The target is a DUF4314 domain-containing protein from the Terrabacteria group: MGKNNGLPNMASVEARRSRYAKGTRVELVSMSDPYTTLKPGDRGMVSFVDDTGTVFADWDNGSTLGAVYGEDEIRLLSKAEVIKEQCRKVASTGKSNMFDVNAVFKIALEMGYGELADFMMKNTKAYGALILTGELGDSDIIEL

The starting design is a 74-residue minibinder: SSIPRKFPPNPVMSKAEYDKYLEADPELRAAHDELAAALEDPETSEERLRELMEKLLEAAVNGEYTGFWNLLIN

Backbone model:
Amino acid sequence: MGKNNGLPNMASVEARRSRYAKGTRVELVSMSDPYTTLKPGDRGMVSFVDDTGTVFADWDNGSTLGAVYGEDEIRLLSKAEVIKEQCRKVASTGKSNMFDVNAVFKIALEMGYGELADFMMKNTKAYGALILTGELGDSDIIEL
Amino acid sequence: SSIPRKFPPNPVMSKAEYDKYLEADPELRAAHDELAAALEDPETSEERLRELMEKLLEAAVNGEYTGFWNLLIN
């Protein structure tokens, strides 16, 4: 469905708000008018979606630029990508050996890494494989 | 800080580095191999996997290794 005068209708804006909820991790795919600090591959956390469908994010490099509906492209990080980011952050604290599953779980909770913590409760095999090989795909995750 | 260093602070840093430590420590190698096999076996229970992870951690402690897992920040 094309846009009229470049702006989405209300149903499209509401769908975008549902897709890009506050606190969701996103990655920039492209911007039509690049600004000095953002480039494809940069990541951020969704702040809000405005009435024009623009997705505003707190980008990891400090930018707060919005991704304009129909002009700029972003994607959600996959569940596996989020879990790996959180796991990397726990590892970087240096507080525990990552094979100490109970300690890592507690650290994940303290840091607010709910996706990693939930994954660890239900996915001992995939966690072991992640730590042993560095690899995790969405098909490896049990979400029960 | 000084951590005693029979083995790397994190047993899963690079595969090449980790493989060298596995060659040097038969207890670590045995624990690693047992866990790796269990991860591939669909019959292995969750309880058994946790036991094997704990066993690998114990092998690191017995080697006076108290380091941290740094796979994703190496």
């Amino acid at each position: 469905m094309g846009k009229n005068n470049g702006l989405p209708n209300m149903a499209s804006v509401e769908a975008r708000r549902s897709r890009y909820a506050k606190g969701t991790r996103v990655e920039l795919v492209s911007m039509s008018d690049p600004y000095t600090t953002l480039k494809p591959g940069d990541r951020g956390m969704v702040s809000f979606v405005d009435d024009t469908g623009t997705v505003f994010a707190d980008w990891d490099n400090g930018s707060t630029l919005g991704a304009v509906y129909g002009e700029d492209e972003i994607r959600l990080l996959s569940k596996a990508e989020v879990i790996k980011e959180q796991c990397r952050k726990v590892a970087s604290t240096g507080k525990s050996n990552m094979f100490d599953v109970n300690a890592v779980f507690k650290i994940a909770l303290e840091m607010g890494y709910g996706e990693l913590a939930d994954f660890m409760m239900k996915n001992t095999k995939a966690y072991g494989a992640l730590i042993l090989t560095g690899e995790l795909g969405d098909s490896d995750i049990i979400e029960l | 800080s000084s951590i005693p260093r029979k083995f790397p602070p994190n047993p899963v840093m690079s595969k090449a580095e980790y493989d060298k430590y596995l060659e040097a420590d038969p207890e670590l190698r045995a624990a690693h191999d047992e866990l790796a096999a269990a991860l591939e076996d669909p019959e292995t229970s969750e309880e058994r996997l946790r036991e094997l992870m704990e066993k690998l951690l114990e092998a690191a402690v017995n080697g006076e290794y108290t380091g941290f897992w740094n796979l994703l920040i190496n």

The site combines a target loop running from G94 to F99 with two nearby helical stretches. One carries T124, K125, G128 and the hydrophobic I131 and L132, and the other carries C87, R88, A91 and S92. The binder's second and third helices lie against F99 and the first stretch, while its C-terminal tail follows the loop and reaches the second. Every residue named here with a number above 74 belongs to the target, and the rest belong to the binder.

All structures and binding effects below are computed predictions, and none is a measurement.

## Round 1: position 42

The first mutation is P to Y at position 42, a loop residue that only grazes the target's K125. It is predicted to be neutral. Tyrosine grazes the same lysine, suggesting that a larger ring finds little to use here. Some tail contacts rearrange, and the starting design remains the current lead.

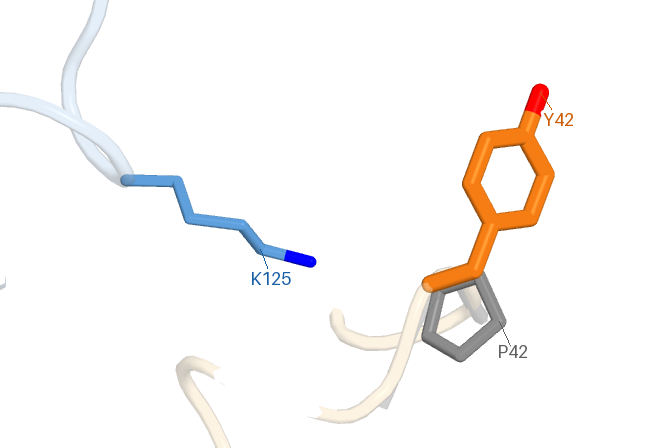
P to Y at position 42 beside K125, with the old side chain in gray, the new one in orange and target residues in blue. Dashes in these pictures mark polar contacts in a single prediction; the text follows the consensus of the predictions, so the two can differ.

## Round 2: positions 12 and 65

Two loop residues without a steady target contact change together: V to L at position 12 and Y to P at position 65. The variant is a poorer predicted binder and is dropped. It cannot be placed confidently on the target, so contacts offer no explanation, though proline may restrict the backbone leading into the tail.

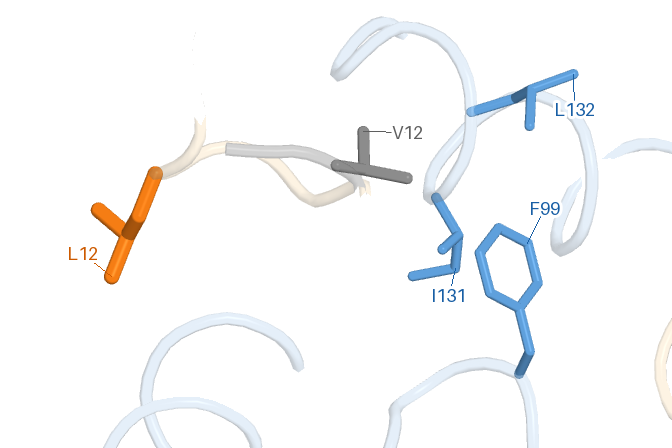
V to L at position 12, with the variant overlaid on the earlier pose near target F99, I131 and L132.

## Round 3: positions 57 and 72

L to G at position 57 removes a helix 3 side chain resting on target N97 and D100. L to V at position 72 shortens a tail residue that touches C87 and has a backbone hydrogen bond to R88.

The pair is expected to enhance affinity and becomes the current lead. G57 only brushes N97 and F99, V72 sits against R88 and L130, and the binder's M53 gains a contact with V101. Less bulk may let neighboring hydrophobic groups settle closer, but either mutation could be responsible.

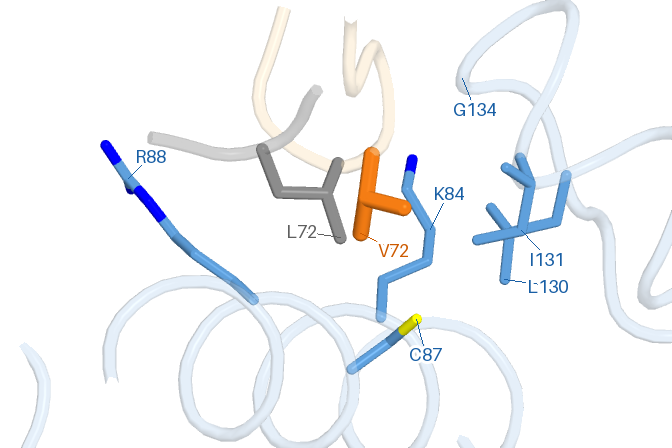
L to V at position 72 among target K84, C87, R88, L130, I131 and G134.

## Round 4: positions 57 and 68

G to W at position 57 puts a large ring where glycine skims N97 and F99. F to T at position 68 replaces a tail aromatic that now rests on those same target residues.

Together they are predicted to weaken binding, and neither is kept. W57 meets N97, T68 has no steady partner, and V72 loses L130. The loss of hydrophobic contact along the tail is a plausible cause.

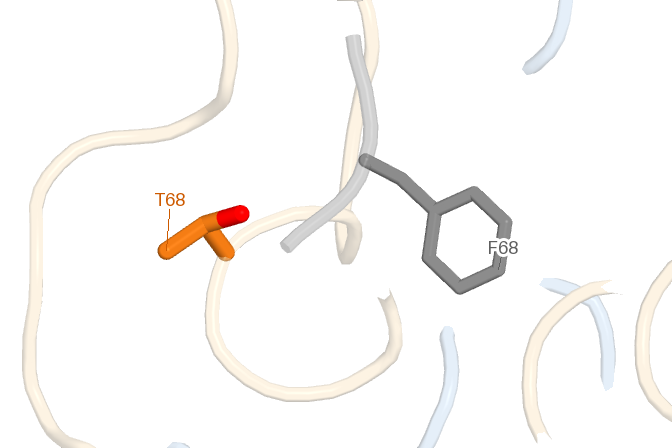
F to T at position 68, with the old binder overlaid on the new pose and no target residue close enough to draw.

## Round 5: positions 46 and 69

E to D at position 46 shortens a helix 3 residue lying against target T124. W to G at position 69 removes a tail ring that has no steady contact in the current lead.

The combination is predicted to be beneficial and is carried forward. D46 keeps both the negative charge and the T124 contact, G69 lightly touches N97 and M98, and V72 loses L130. Trading an idle ring for a flexible glycine may help the tail fit, although the two mutations are not tested separately.

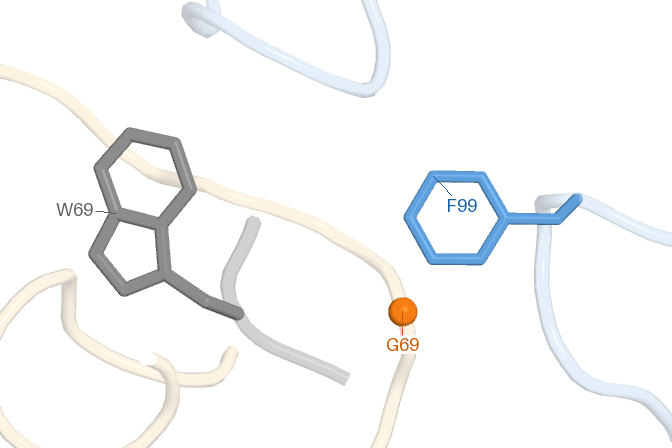
W to G at position 69 near target F99, with the old binder overlaid on the new pose.

## Round 6: positions 9 and 53

P to Y at position 9 alters a loop residue with no steady partner, and M to I at position 53 alters a helix 3 residue touching target V101 and Y127. The result is predicted to be neutral, so the current lead stands. Y9 stays unengaged, while I53 meets F99 and G128, apparently exchanging one hydrophobic fit for a comparable one.

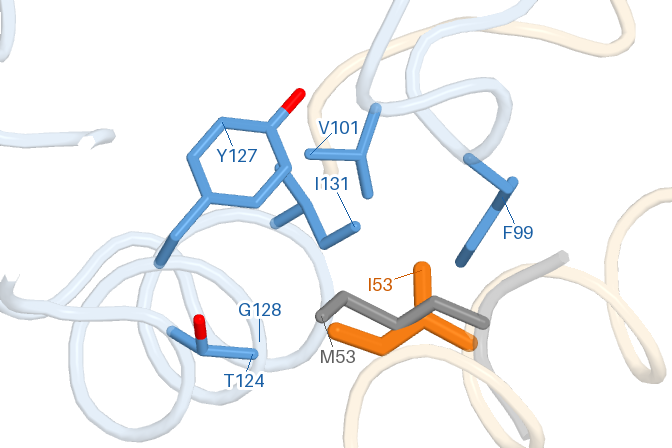
M to I at position 53 among target F99, V101, T124, Y127, G128 and I131.

## Round 7: positions 9 and 56

P to T at position 9 revisits the unengaged proline, alongside L to Y at position 56, where helix 3 leans on target F99. This pair is expected to reduce affinity and is set aside. T9 reaches S92 and Y56 touches both F99 and L132, but M53 loses V101. The larger tyrosine may disturb how the helix sits, offsetting the added contacts.

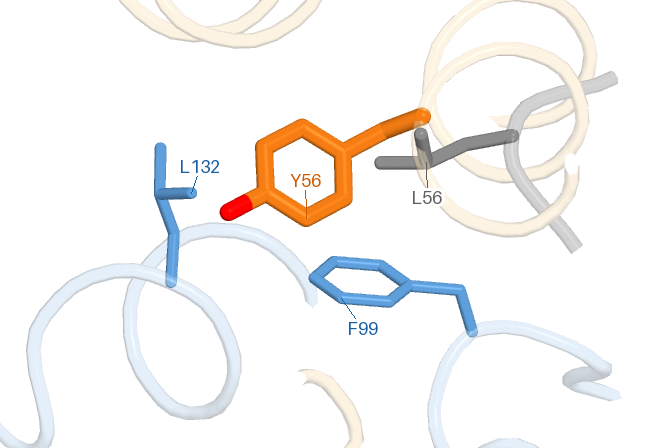
L to Y at position 56 beside target F99 and L132.

## Round 8: positions 46 and 50

Helix 3 takes D to F at position 46 and R to F at position 50. The aspartate rests on target T124, which the arginine only brushes. The variant is a far poorer predicted binder and is discarded. With no reliable pose, the reason is uncertain, but two aromatic rings may be ill suited to this polar edge of the site.

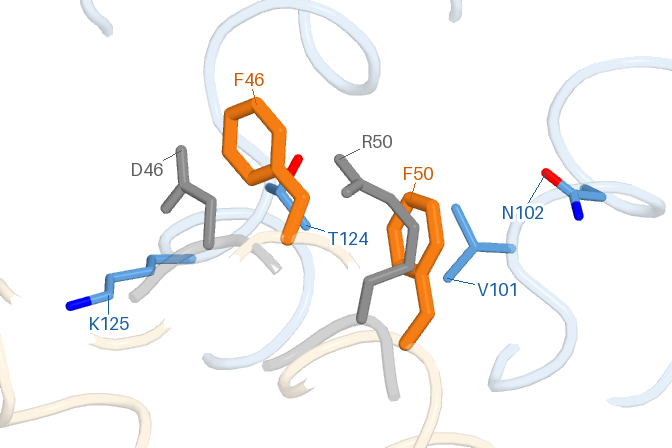
D to F at position 46 and R to F at position 50 near target V101, N102, T124 and K125.

## Round 9: position 57

G to A at position 57 adds a methyl group where glycine skims target N97 and F99. Predicted binding is about the same, and the current lead keeps glycine. Alanine makes fuller contact with N97, F99 and D100, so there seems to be room for a small side chain but little reward.

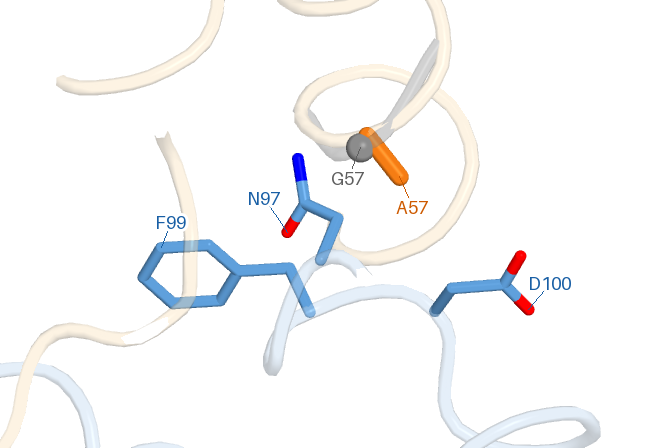
G to A at position 57 beside target N97, F99 and D100.

## Round 10: position 39

L to R at position 39 changes a helix 2 residue nestled against target K125, G128 and L132. The mutation is predicted to be strongly deleterious and is not kept. No trustworthy pose emerges. Leucine probably suits the nonpolar surface formed by G128, L132 and the lysine's carbon chain, whereas arginine would bring a positive charge next to that of K125.

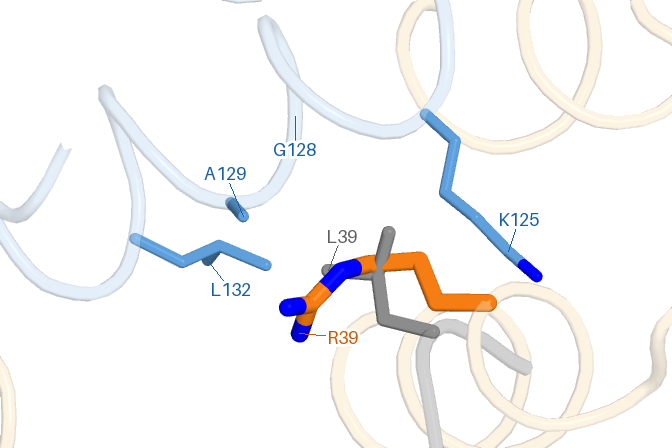
L to R at position 39 near target K125, G128, A129 and L132.

## Round 11: positions 5 and 7

The N-terminal loop receives R to S at position 5, which has no steady contact, and F to H at position 7, which touches target S96 and N97. Affinity is expected to stay about level, leaving the current lead in place. Neither new residue engages the target, while F68 gains F99 and L39 loses L132. The F7 contact appears dispensable.

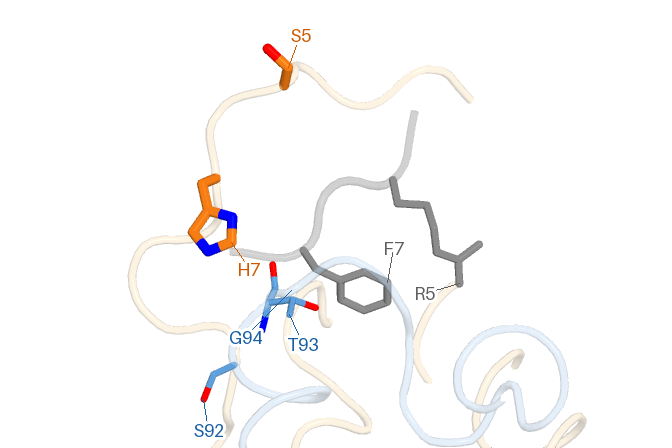
R to S at position 5 and F to H at position 7 near target S92, T93 and G94, with the old binder overlaid on the new pose.

## Round 12: positions 39 and 54

L to E at position 39 replaces the leucine on target K125, G128 and L132. E to F at position 54 changes a helix 3 residue that grazes F99 and N102.

The pair is predicted to weaken binding greatly and is dropped. The pose shifts and F54 meets D100. E39 stays against K125, with a backbone hydrogen bond, but leaves G128 and L132. Since neither charge fares well at position 39, lost hydrophobic packing is the likelier explanation.

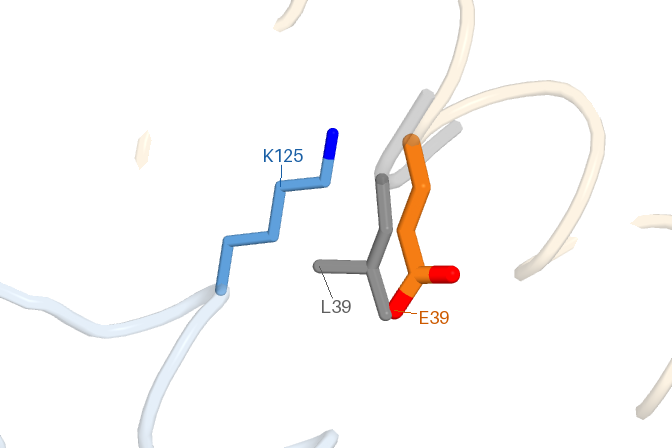
L to E at position 39 beside target K125, with the old binder overlaid on the new pose.

## Round 13: position 18

Y to R at position 18 replaces a helix 1 ring lying against target F99. This mutation is expected to enhance affinity greatly, and the variant becomes the current lead.

R18 hydrogen bonds to the backbone of I131 and L132. These lie near the end of a target helix, where exposed carbonyl oxygens are natural partners for arginine, which probably explains the gain. The tail also engages more closely: F68 settles on F99, while N70 touches A91 and hydrogen bonds to the M98 backbone.

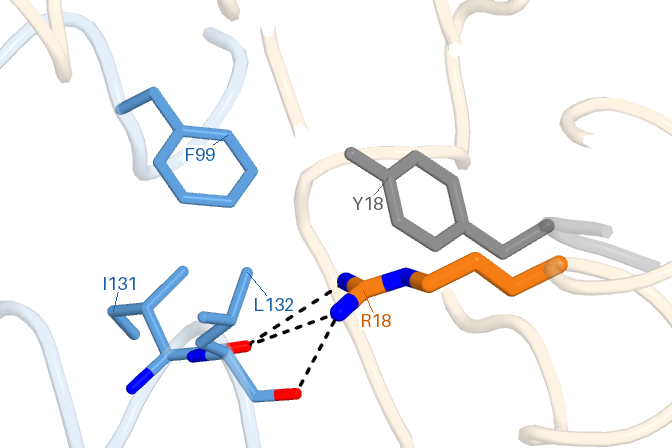
Y to R at position 18 near target F99, I131 and L132.

## Round 14: positions 46 and 68

D to Q at position 46 changes the residue against target T124, and F to H at position 68 changes the ring on F99. Predicted binding is far weaker, so both are discarded.

Q46 adds a hydrogen bond to T124, but H68 merely brushes N97, and N70 loses its A91 contact and its bond to M98. As with threonine earlier, a more polar residue at position 68 may loosen the tail.

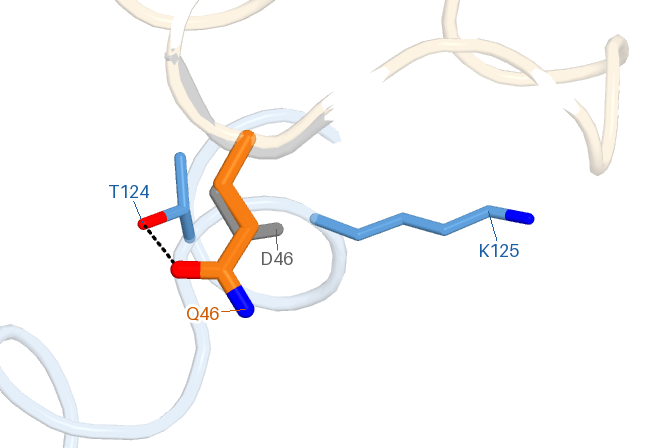
D to Q at position 46 beside target T124 and K125.

## Round 15: positions 39 and 50

L to P at position 39 replaces the leucine that covers target K125, G128 and L132 and has a backbone hydrogen bond to K125. R to M at position 50 replaces an arginine loosely touching V101, N102, M120 and T124.

The pair is predicted to be strongly deleterious, and the current lead stands. In a shifted pose, P39 meets K125 and A129, M50 has no steady partner, and R18 loses its bond to I131. Proline lacks a backbone NH and may distort helix 2, unsettling the wider interface.

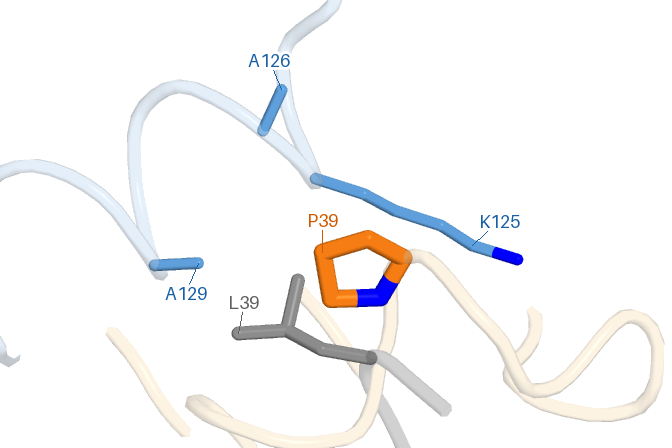
L to P at position 39 near target K125, A126 and A129, with the old binder overlaid on the new pose.

## Round 16: position 56

L to K at position 56 puts a charge where leucine rests on target F99. It is expected to reduce affinity and is not kept. K56 reaches F99 and L132, but the pose moves, F68 leaves F99 and R18 loses its bond to I131. This hydrophobic patch probably accommodates a compact nonpolar side chain better than the longer, polar-tipped lysine or tyrosine.

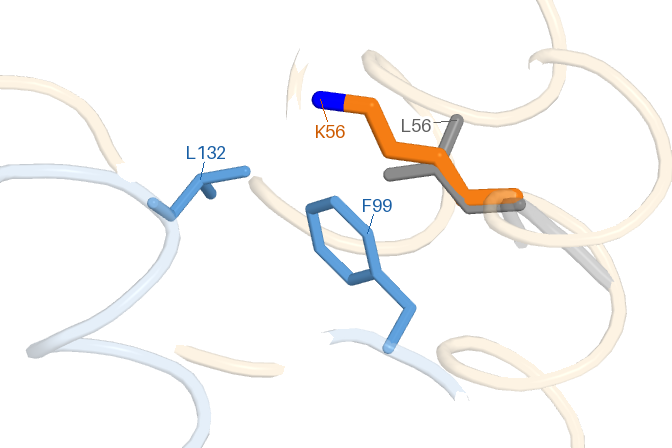
L to K at position 56 beside target F99 and L132.

## Round 17: positions 30 and 53

A to E at position 30 changes a helix 2 residue with no steady contact. M to I at position 53 replaces a methionine now touching target F99, V101, Y127 and G128.

The pair is predicted to be neutral and is not carried forward. E30 stays unengaged, and I53 keeps those partners except Y127. New hydrogen bonds from the binder's N74 may balance packing lost elsewhere, including at L35 and L39.

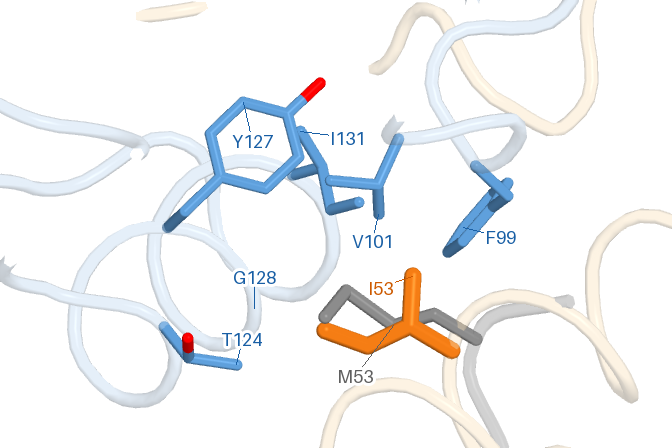
M to I at position 53 surrounded by target F99, V101, T124, Y127, G128 and I131.

## What this target wants

The best design overall is the lead from round 13: SSIPRKFPPNPVMSKAERDKYLEADPELRAAHDELAAALEDPETSDERLRELMEKLGEAAVNGEYTGFGNLVIN

It is a far better predicted binder than the start, with a confidently modelled interface. It carries Y to R at position 18, E to D at position 46, L to G at position 57, W to G at position 69 and L to V at position 72.

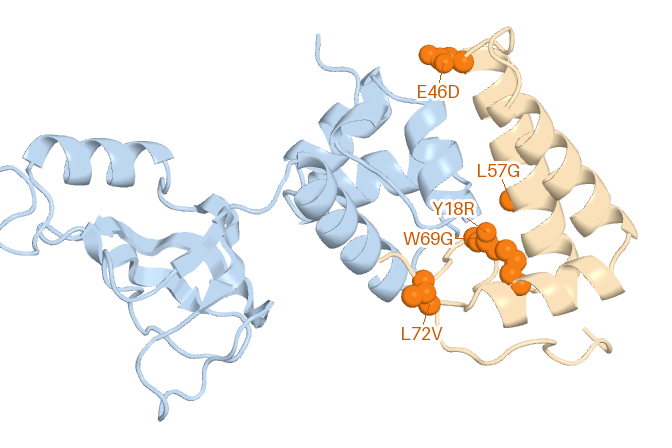
The final complex, with the target in pale blue, the binder in pale orange and side chains that differ from the start as orange spheres.

The predictions favor a hydrophobic center, with binder L39 against target K125, G128 and L132, and with L35, M53, L56 and F68 gathered around F99. Isoleucine also appears acceptable at position 53. Around that center they favor hydrogen bonds to the target's backbone, most clearly from arginine at position 18, with N70 bonding to M98 in the tail. Small residues suit position 57, and the best design pairs aspartate at 46 with glycine at 69.

The predictions argue against charge at position 39 and lysine at 56. Less certainly, because these mutations come in pairs, they disfavor proline at 39 or 65, tyrosine at 56, polar replacements for F68, and aromatic rings at 46 and 50. An added contact seems to count for little when it disturbs the packing around F99 and L132.